# Editing a minibinder against ribonuclease VapC9

The target is the archaeal ribonuclease VapC9: MKKILLDANFLLLPFESKLDLFGEIERIVGEPHSFFTTKSVKLELERFADLKNKKAVAAGCALSYLLPKIALIEDAGYADDSLFALAKKEKFIVCTNDAGLRSRLRAEKIPTIIMRNHKLALL

The starting binder is: MKKAKKKLIKMANKLLKFAEKFPGIHPKFAKNIKQFADELLKYAEIINDDDLDEEDKNMLKQLMKIMKDYQKMVEEKEKKNKKKKK

Structure prediction before any mutation:
Amino acid sequence: MKKILLDANFLLLPFESKLDLFGEIERIVGEPHSFFTTKSVKLELERFADLKNKKAVAAGCALSYLLPKIALIEDAGYADDSLFALAKKEKFIVCTNDAGLRSRLRAEKIPTIIMRNHKLALL
Amino acid sequence: MKKAKKKLIKMANKLLKFAEKFPGIHPKFAKNIKQFADELLKYAEIINDDDLDEEDKNMLKQLMKIMKDYQKMVEEKEKKNKKKKK
């Protein structure tokens, strides 16, 4: 059972682009899997949702529609640090486009899903 | 997509009616529908019908897809309620 860990910006993608997030991840992974995010990512989305712009609408939609469909892991601290710590401790595939988090994950040889040219890729 | 504001408001009102009419709906589901409807209204206040960019068009398509998914979920719950009453 593969475990897919989503950062905040990945949860925004269905509302900022023409991406079928869960469907595309299923296609790339190609085997049984479960979706996860963290309380710190949820809190980050809630902060985005407090703004008055299109990103805030996307965050609110992700909170109301996507989050109920995925498992929530209790954590503390900054989202990127917690995602990295979880991925080191357990076997996760991490979904992120953040360059800093990607670099840290690559150094530990942790599998990563990115979005490039409107397509998802497993690194 | 002309009249996107009006379409967003219409979709939001439909979702709010869904949330109101289901004594058998799980409270969390009704809360999530209401929150989503509120986001549609917020978006309607932000966009300009005369100047929709590609991001707006993609967002509108996704919101309609989610609306369709919510309609399907509501129909499934209504089916369960009718079976229970029999």
């Amino acid at each position: 059972m593969k475990k897919i860990l989503l950062d905040a910006n990945f949860l925004l993608l269905p509302f900022e682009s023409k991406l079928d997030l869960f469907g595309e991840i299923e296609r790339i992974v190609g085997e049984p899997h479960s979706f996860f995010t963290t309380k710190s990512v949820k809190l980050e989305l809630e902060r985005f949702a407090d703004l008055k712009n299109k990103k805030a609408v996307a965050a609110g939609c992700a909170l109301s529609y996507l989050l109920p469909k995925i498992a929530l892991i209790e954590d503390a601290g900054y989202a990127d640090d917690s995602l990295f710590a979880l991925a080191k401790k357990e076997k996760f595939i991490v979904c992120t486009n953040d360059a800093g988090l990607r670099s840290r994950l690559r150094a530990e040889k942790i599998p990563t899903i990115i979005m490039r040219n409107h397509k998802l890729a497993l690194l | 997509m002309k009249k996107a504001k009006k379409k967003l408001i219409k979709m939001a009102n439909k979702l709010l009616k869904f949330a109101e009419k289901f004594p058998g709906i799980h409270p969390k589901f009704a809360k999530n529908i209401k929150q989503f409807a509120d986001e549609l209204l917020k978006y309607a206040e932000i966009i300009n019908d005369d100047d929709l960019d590609e991001e707006d068009k993609n967002m509108l398509k996704q919101l309609m897809k989610i609306m369709k998914d919510y309609q399907k979920m509501v129909e499934e719950k209504e089916k369960k309620n009718k079976k229970k009453k029999k």

Every structure and binding outcome here is a computed prediction, not a measurement.

## Step 1

Problem: What do E55D, D56A and D69S do to the starting binder?

Solution: They cause a large predicted loss, with no reliable placement on the target. Binder helix 3 gives up two salt-bridging acids, Asp56 and Asp69, whose partners are target Lys54 and Lys69. Neither alanine nor serine supplies that charge, a plausible cause.

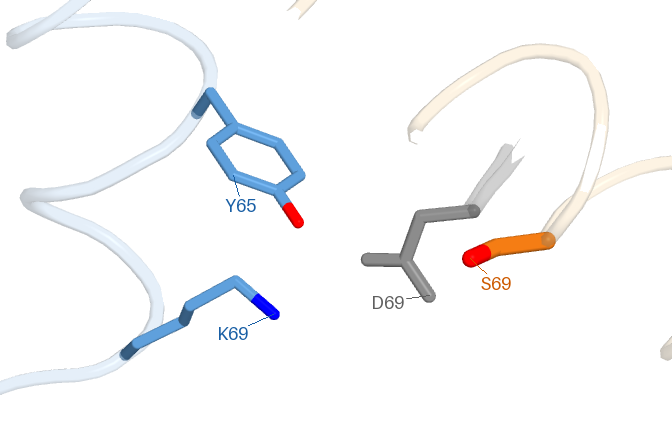
D69S is shown near target Tyr65 and Lys69, with the old side chain gray, the new one orange and target residues blue. The close-ups each come from a single predicted structure, whose polar contacts are dashed; the discussion ignores those that don't recur across predictions.

## Step 2

Problem: How does the binder fare with E39K, D56L and Y70F?

Solution: The predicted loss is large, and the binding arrangement becomes uncertain. Binder Glu39, which rests on target Gly60 and Cys61, reverses its charge, while target Lys54 again loses an acidic partner. A more positive binder may suit this lysine-bearing surface poorly.

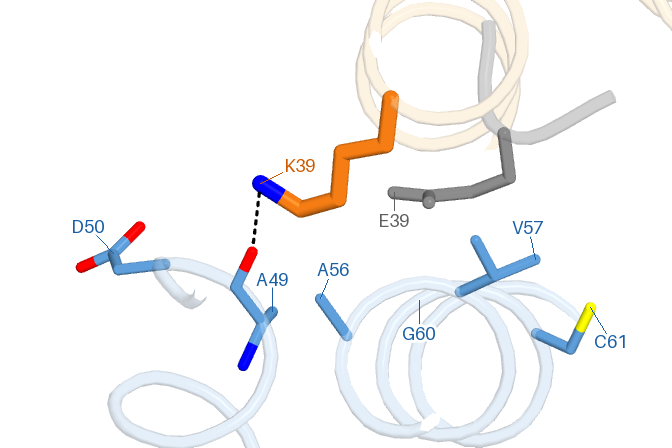
E39K appears beside target Val57, Gly60 and Cys61.

## Step 3

Problem: What follows from K42I, Y43F and Y70V?

Solution: Predicted binding is essentially unchanged, so the start remains the working design. Binder Ile42 and Phe43 still meet target Val57, and binder Val70 still meets target Tyr65. The hydrogen bond from binder Lys42 to the backbone of target Ala49 seems dispensable in this combination.

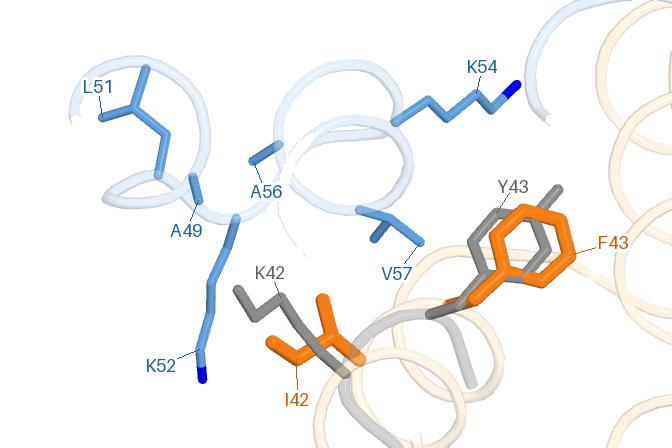
K42I and Y43F are drawn with target Ala49 and Val57.

## Step 4

Problem: What happens with E39D, N58P and M59N?

Solution: A large predicted loss follows, and no trustworthy complex emerges. Binder Met59 ordinarily lies against target Phe15 and Ala58, a nonpolar patch ill suited to asparagine. Proline next door may also distort binder helix 3, since it cannot donate a backbone hydrogen bond.

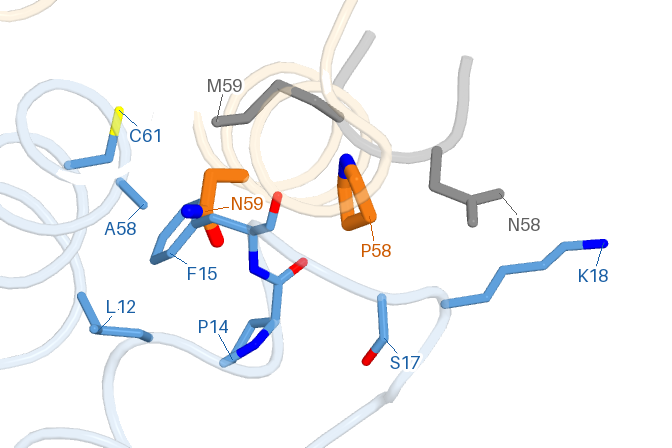
M59N and N58P appear with target Phe15, Ser17, Lys18 and Ala58.

## Step 5

Problem: Where do E39Q, K42W and I46M, all in binder helix 2, lead?

Solution: They lead to a large predicted loss, and the binder shifts. Its Trp42 lies on target Lys52 and Asn53 instead of Val57, while its residue 46 lets go of target Asn53 and Lys54. Tryptophan's bulk may drive the move, which new hydrogen bonds to the target backbone fail to offset.

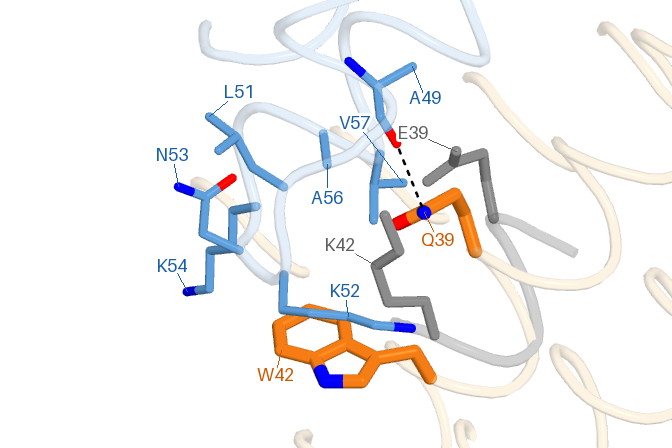
E39Q and K42W are shown near target Ala49, Lys52 and Asn53.

## Step 6

Problem: What is the effect of E39D, K65A and Y70M?

Solution: The result is a predicted loss. Binder Asp39 hydrogen-bonds to the backbone of target Cys61, but binder Met70 only grazes target Tyr65, and binder Ala65 gives up a faint contact with target Asp20. Thinner packing may outweigh the added bond.

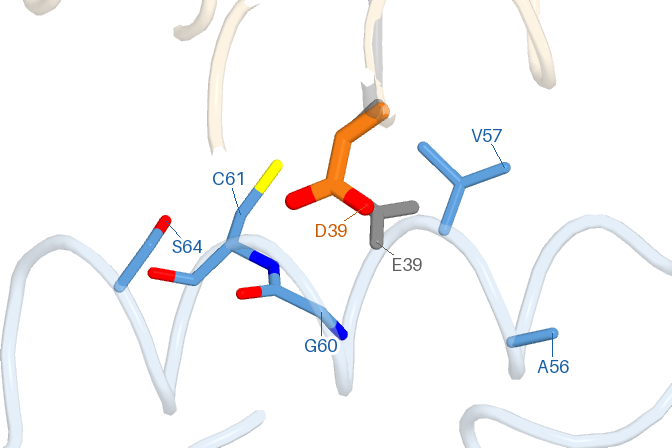
E39D is drawn beside target Gly60 and Cys61.

## Step 7

Problem: How do F36L, Y43W and D56N affect the design?

Solution: They bring a large predicted loss and leave the binder's position unresolved. In the working design, these positions meet target Cys61, Val57 and Lys54, respectively. Asparagine keeps aspartate's shape without its charge, so a missing salt bridge is one suspect, and crowding by tryptophan is another.

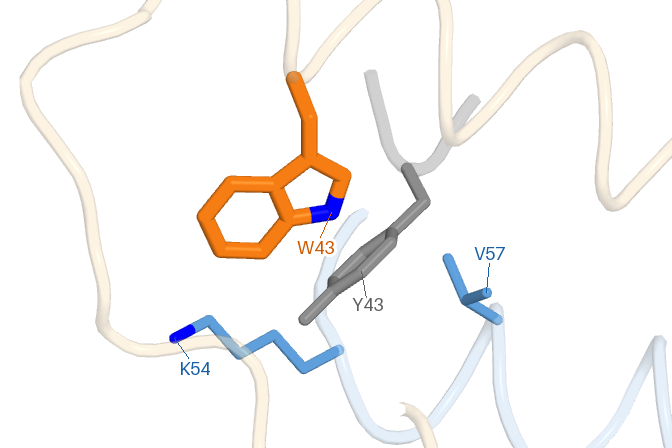
Y43W appears with target Lys54 and Val57.

## Step 8

Problem: What should we expect from N32D, I66L and D69N?

Solution: The prediction is a large loss, without a dependable docking. Binder Ile66 sits against target Phe15 and Tyr65, where leucine's different branching might fit less well. Neutralizing binder Asp69 also removes the charge that pairs with target Lys69.

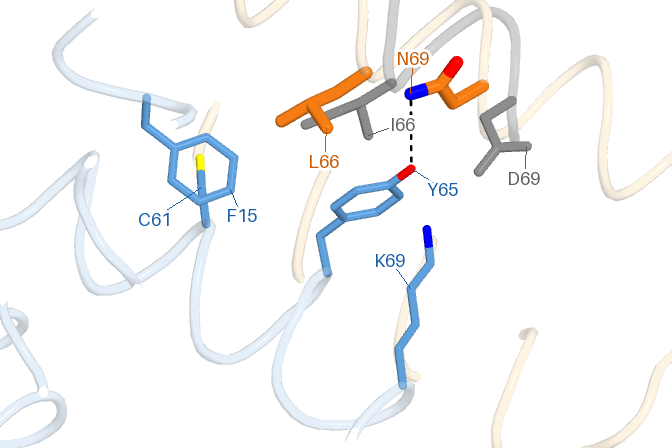
I66L and D69N are shown with target Phe15, Tyr65 and Lys69.

## Step 9

Problem: What comes of K7M, D53S and K57I?

Solution: This set gives a large predicted loss and no settled complex. Neither replaced lysine has a lasting target contact, whereas binder Asp53, in a loop, pairs with target Lys54. Removing that salt bridge may matter, though effects on the binder's own fold cannot be excluded.

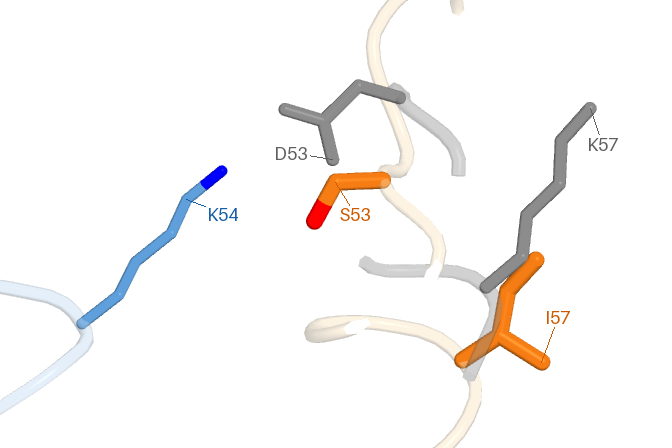
D53S and K57I are drawn with target Lys54.

## Step 10

Problem: How does the design respond to E39R, N58S and L63M?

Solution: It suffers a large predicted loss. Binder Arg39 takes over the hydrogen bond to the backbone of target Ala49, while binder Lys42 loses both that bond and its contact with target Val57. The two long, positive side chains may compete for one site. Binder Ser58 also falls short of target Lys18.

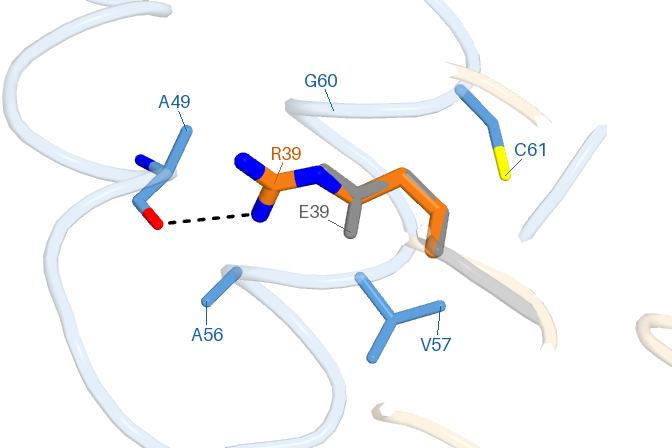
E39R appears among target Ala49, Val57, Gly60 and Cys61.

## Step 11

Problem: What results from E39Q, M59W and I66D?

Solution: A large loss is predicted, with the interface left undefined. Binder Met59 and Ile66 both lean on target Phe15 in the working design. Tryptophan may overfill the first site, and aspartate would put a charge against aromatic rings at the second.

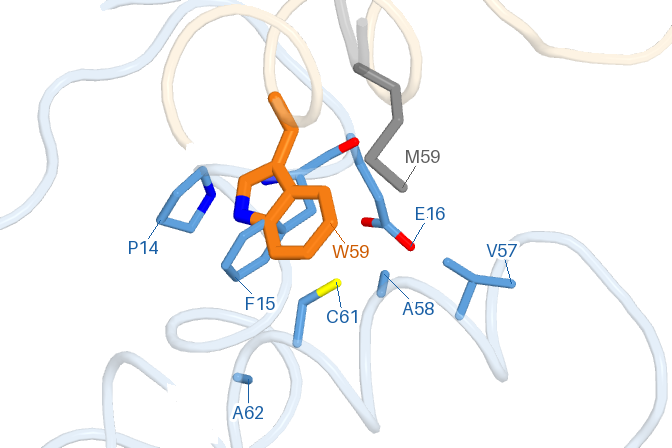
M59W is shown near target Phe15, Val57 and Ala58.

## Step 12

Problem: What do K65Y, D69S and Y70R do together?

Solution: They produce a large predicted loss, and the binder cannot be placed reliably. Its Asp69 and Tyr70 ordinarily both engage target Tyr65. Removing the acid and adding arginine could disturb that packing and turn attraction to target Lys69 into repulsion.

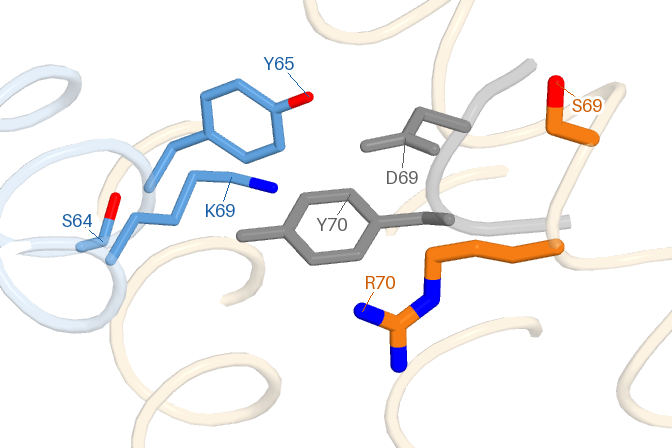
Y70R and D69S appear beside target Ser64, Tyr65 and Lys69.

## Step 13

Problem: How do E39T, I46L and Y70F turn out?

Solution: They give a predicted gain and enter the working design. Binder Thr39 rests on target Val57 and Gly60, Leu46 keeps the contacts with target Asn53 and Lys54, and Phe70 meets target Ser64 rather than Tyr65. Binder Ile66 now reaches target Cys61. Compact, uncharged threonine may suit its largely nonpolar patch better than glutamate, though its contribution is not isolated.

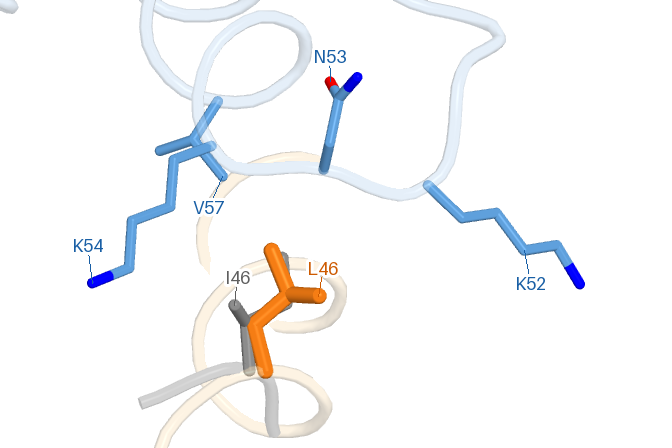
I46L is drawn with target Asn53 and Lys54.

## Step 14

Problem: What happens when this working design takes Y43F, D56I and F70H?

Solution: The outcome is a large predicted loss, with no convincing bound arrangement. Y43F is tolerated in step 3, so suspicion falls on removing the salt bridge from binder Asp56 to target Lys54, or on placing the more polar histidine by target Ser64.

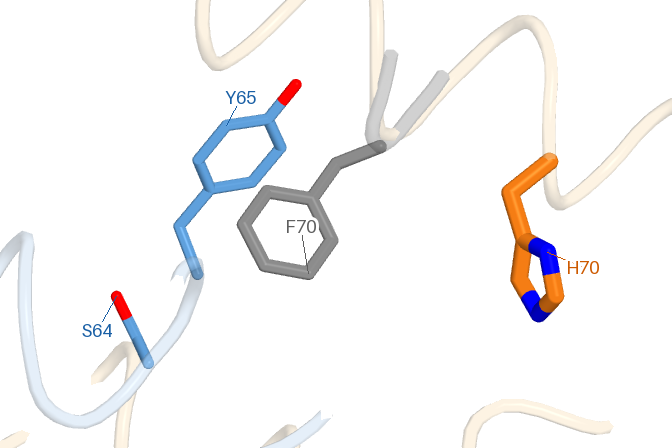
F70H is shown beside target Ser64 and Tyr65.

## Step 15

Problem: Where do I25V, K42L and L63M take the design?

Solution: A predicted gain results, and all three edits carry forward. Binder Leu42 trades lysine's hydrogen bond for packing against target Lys52, Ala56 and Val57. Binder Met63 settles onto target Cys61, which leucine only brushes, while binder Val25 makes no lasting target contact. Broader nonpolar contact is the likely benefit, although L63M also accompanies the loss in step 10.

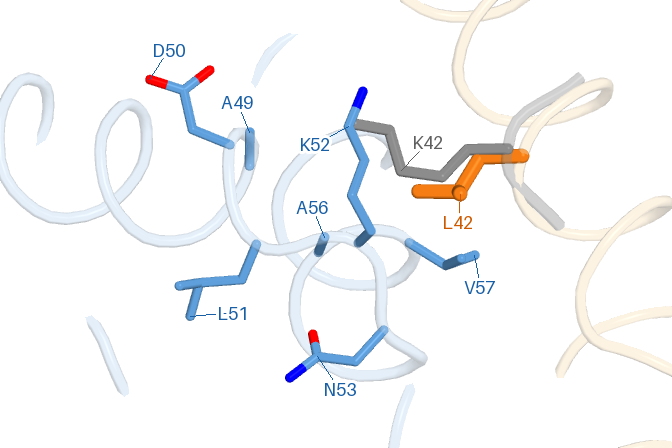
K42L appears with target Ala49, Lys52, Ala56 and Val57.

## Step 16

Problem: What is the outcome of T39Y, Q62V and M63W?

Solution: It is a predicted loss, so the working design stands. Binder Tyr39 and Trp63 reach more of the target, but binder Val62 lacks glutamine's contact with target Phe15, and binder Asn58 loses its hydrogen bond to the backbone of target Ser17. The large rings may make their contacts at their neighbors' expense.

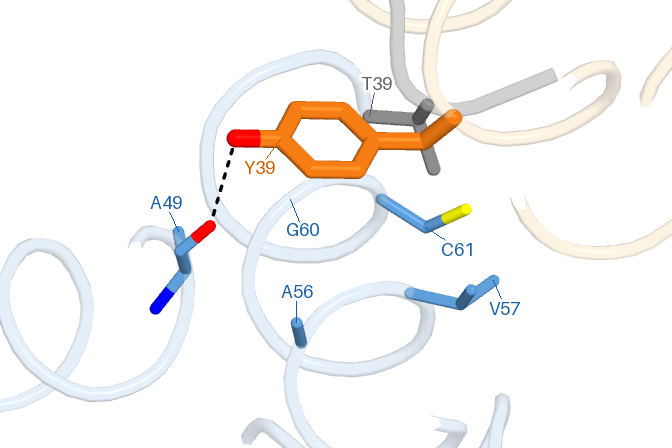
T39Y is drawn among target Ala49, Ala56, Val57 and Gly60.

## What this target wants

The best design overall combines steps 13 and 15, carrying I25V, E39T, K42L, I46L, L63M and Y70F: MKKAKKKLIKMANKLLKFAEKFPGVHPKFAKNIKQFADTLLLYAELINDDDLDEEDKNMLKQMMKIMKDFQKMVEEKEKKNKKKKK

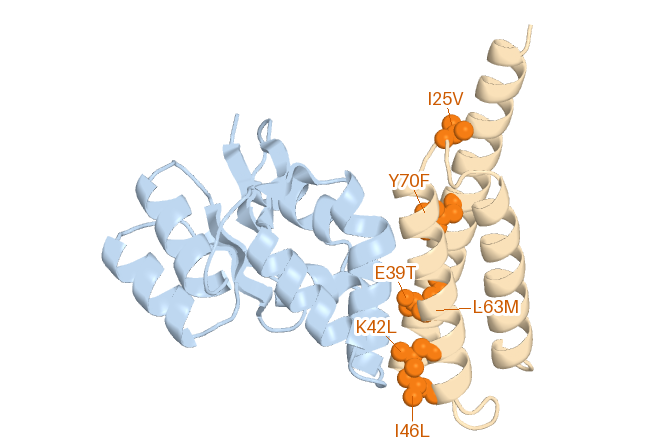
The final complex shows the target in pale blue and the binder in pale orange, with side chains that differ from the start as orange spheres.

Because the edits come in groups, preferences at single positions are inferences. The predictions favor moderately sized, mostly nonpolar side chains across two binder helices. On helix 2, Thr39, Leu42, Tyr43 and Leu46 follow the target surface from Lys52 to Gly60, centering on Val57. On helix 3, Met59, Gln62, Met63 and Ile66 cover target Phe15 and Cys61, and binder Phe70 lies against target Tyr65 in the final model.

Around this core, the predictions favor acids. Binder Asp56 pairs with target Lys54, and binder Asp69 hydrogen-bonds to target Tyr65; every variant replacing either acid shows a large predicted loss. The predictions also argue against positive charge at binder position 39, proline at 58, small polar or charged side chains at 59 and 66, and tryptophan at 42, 43, 59 or 63.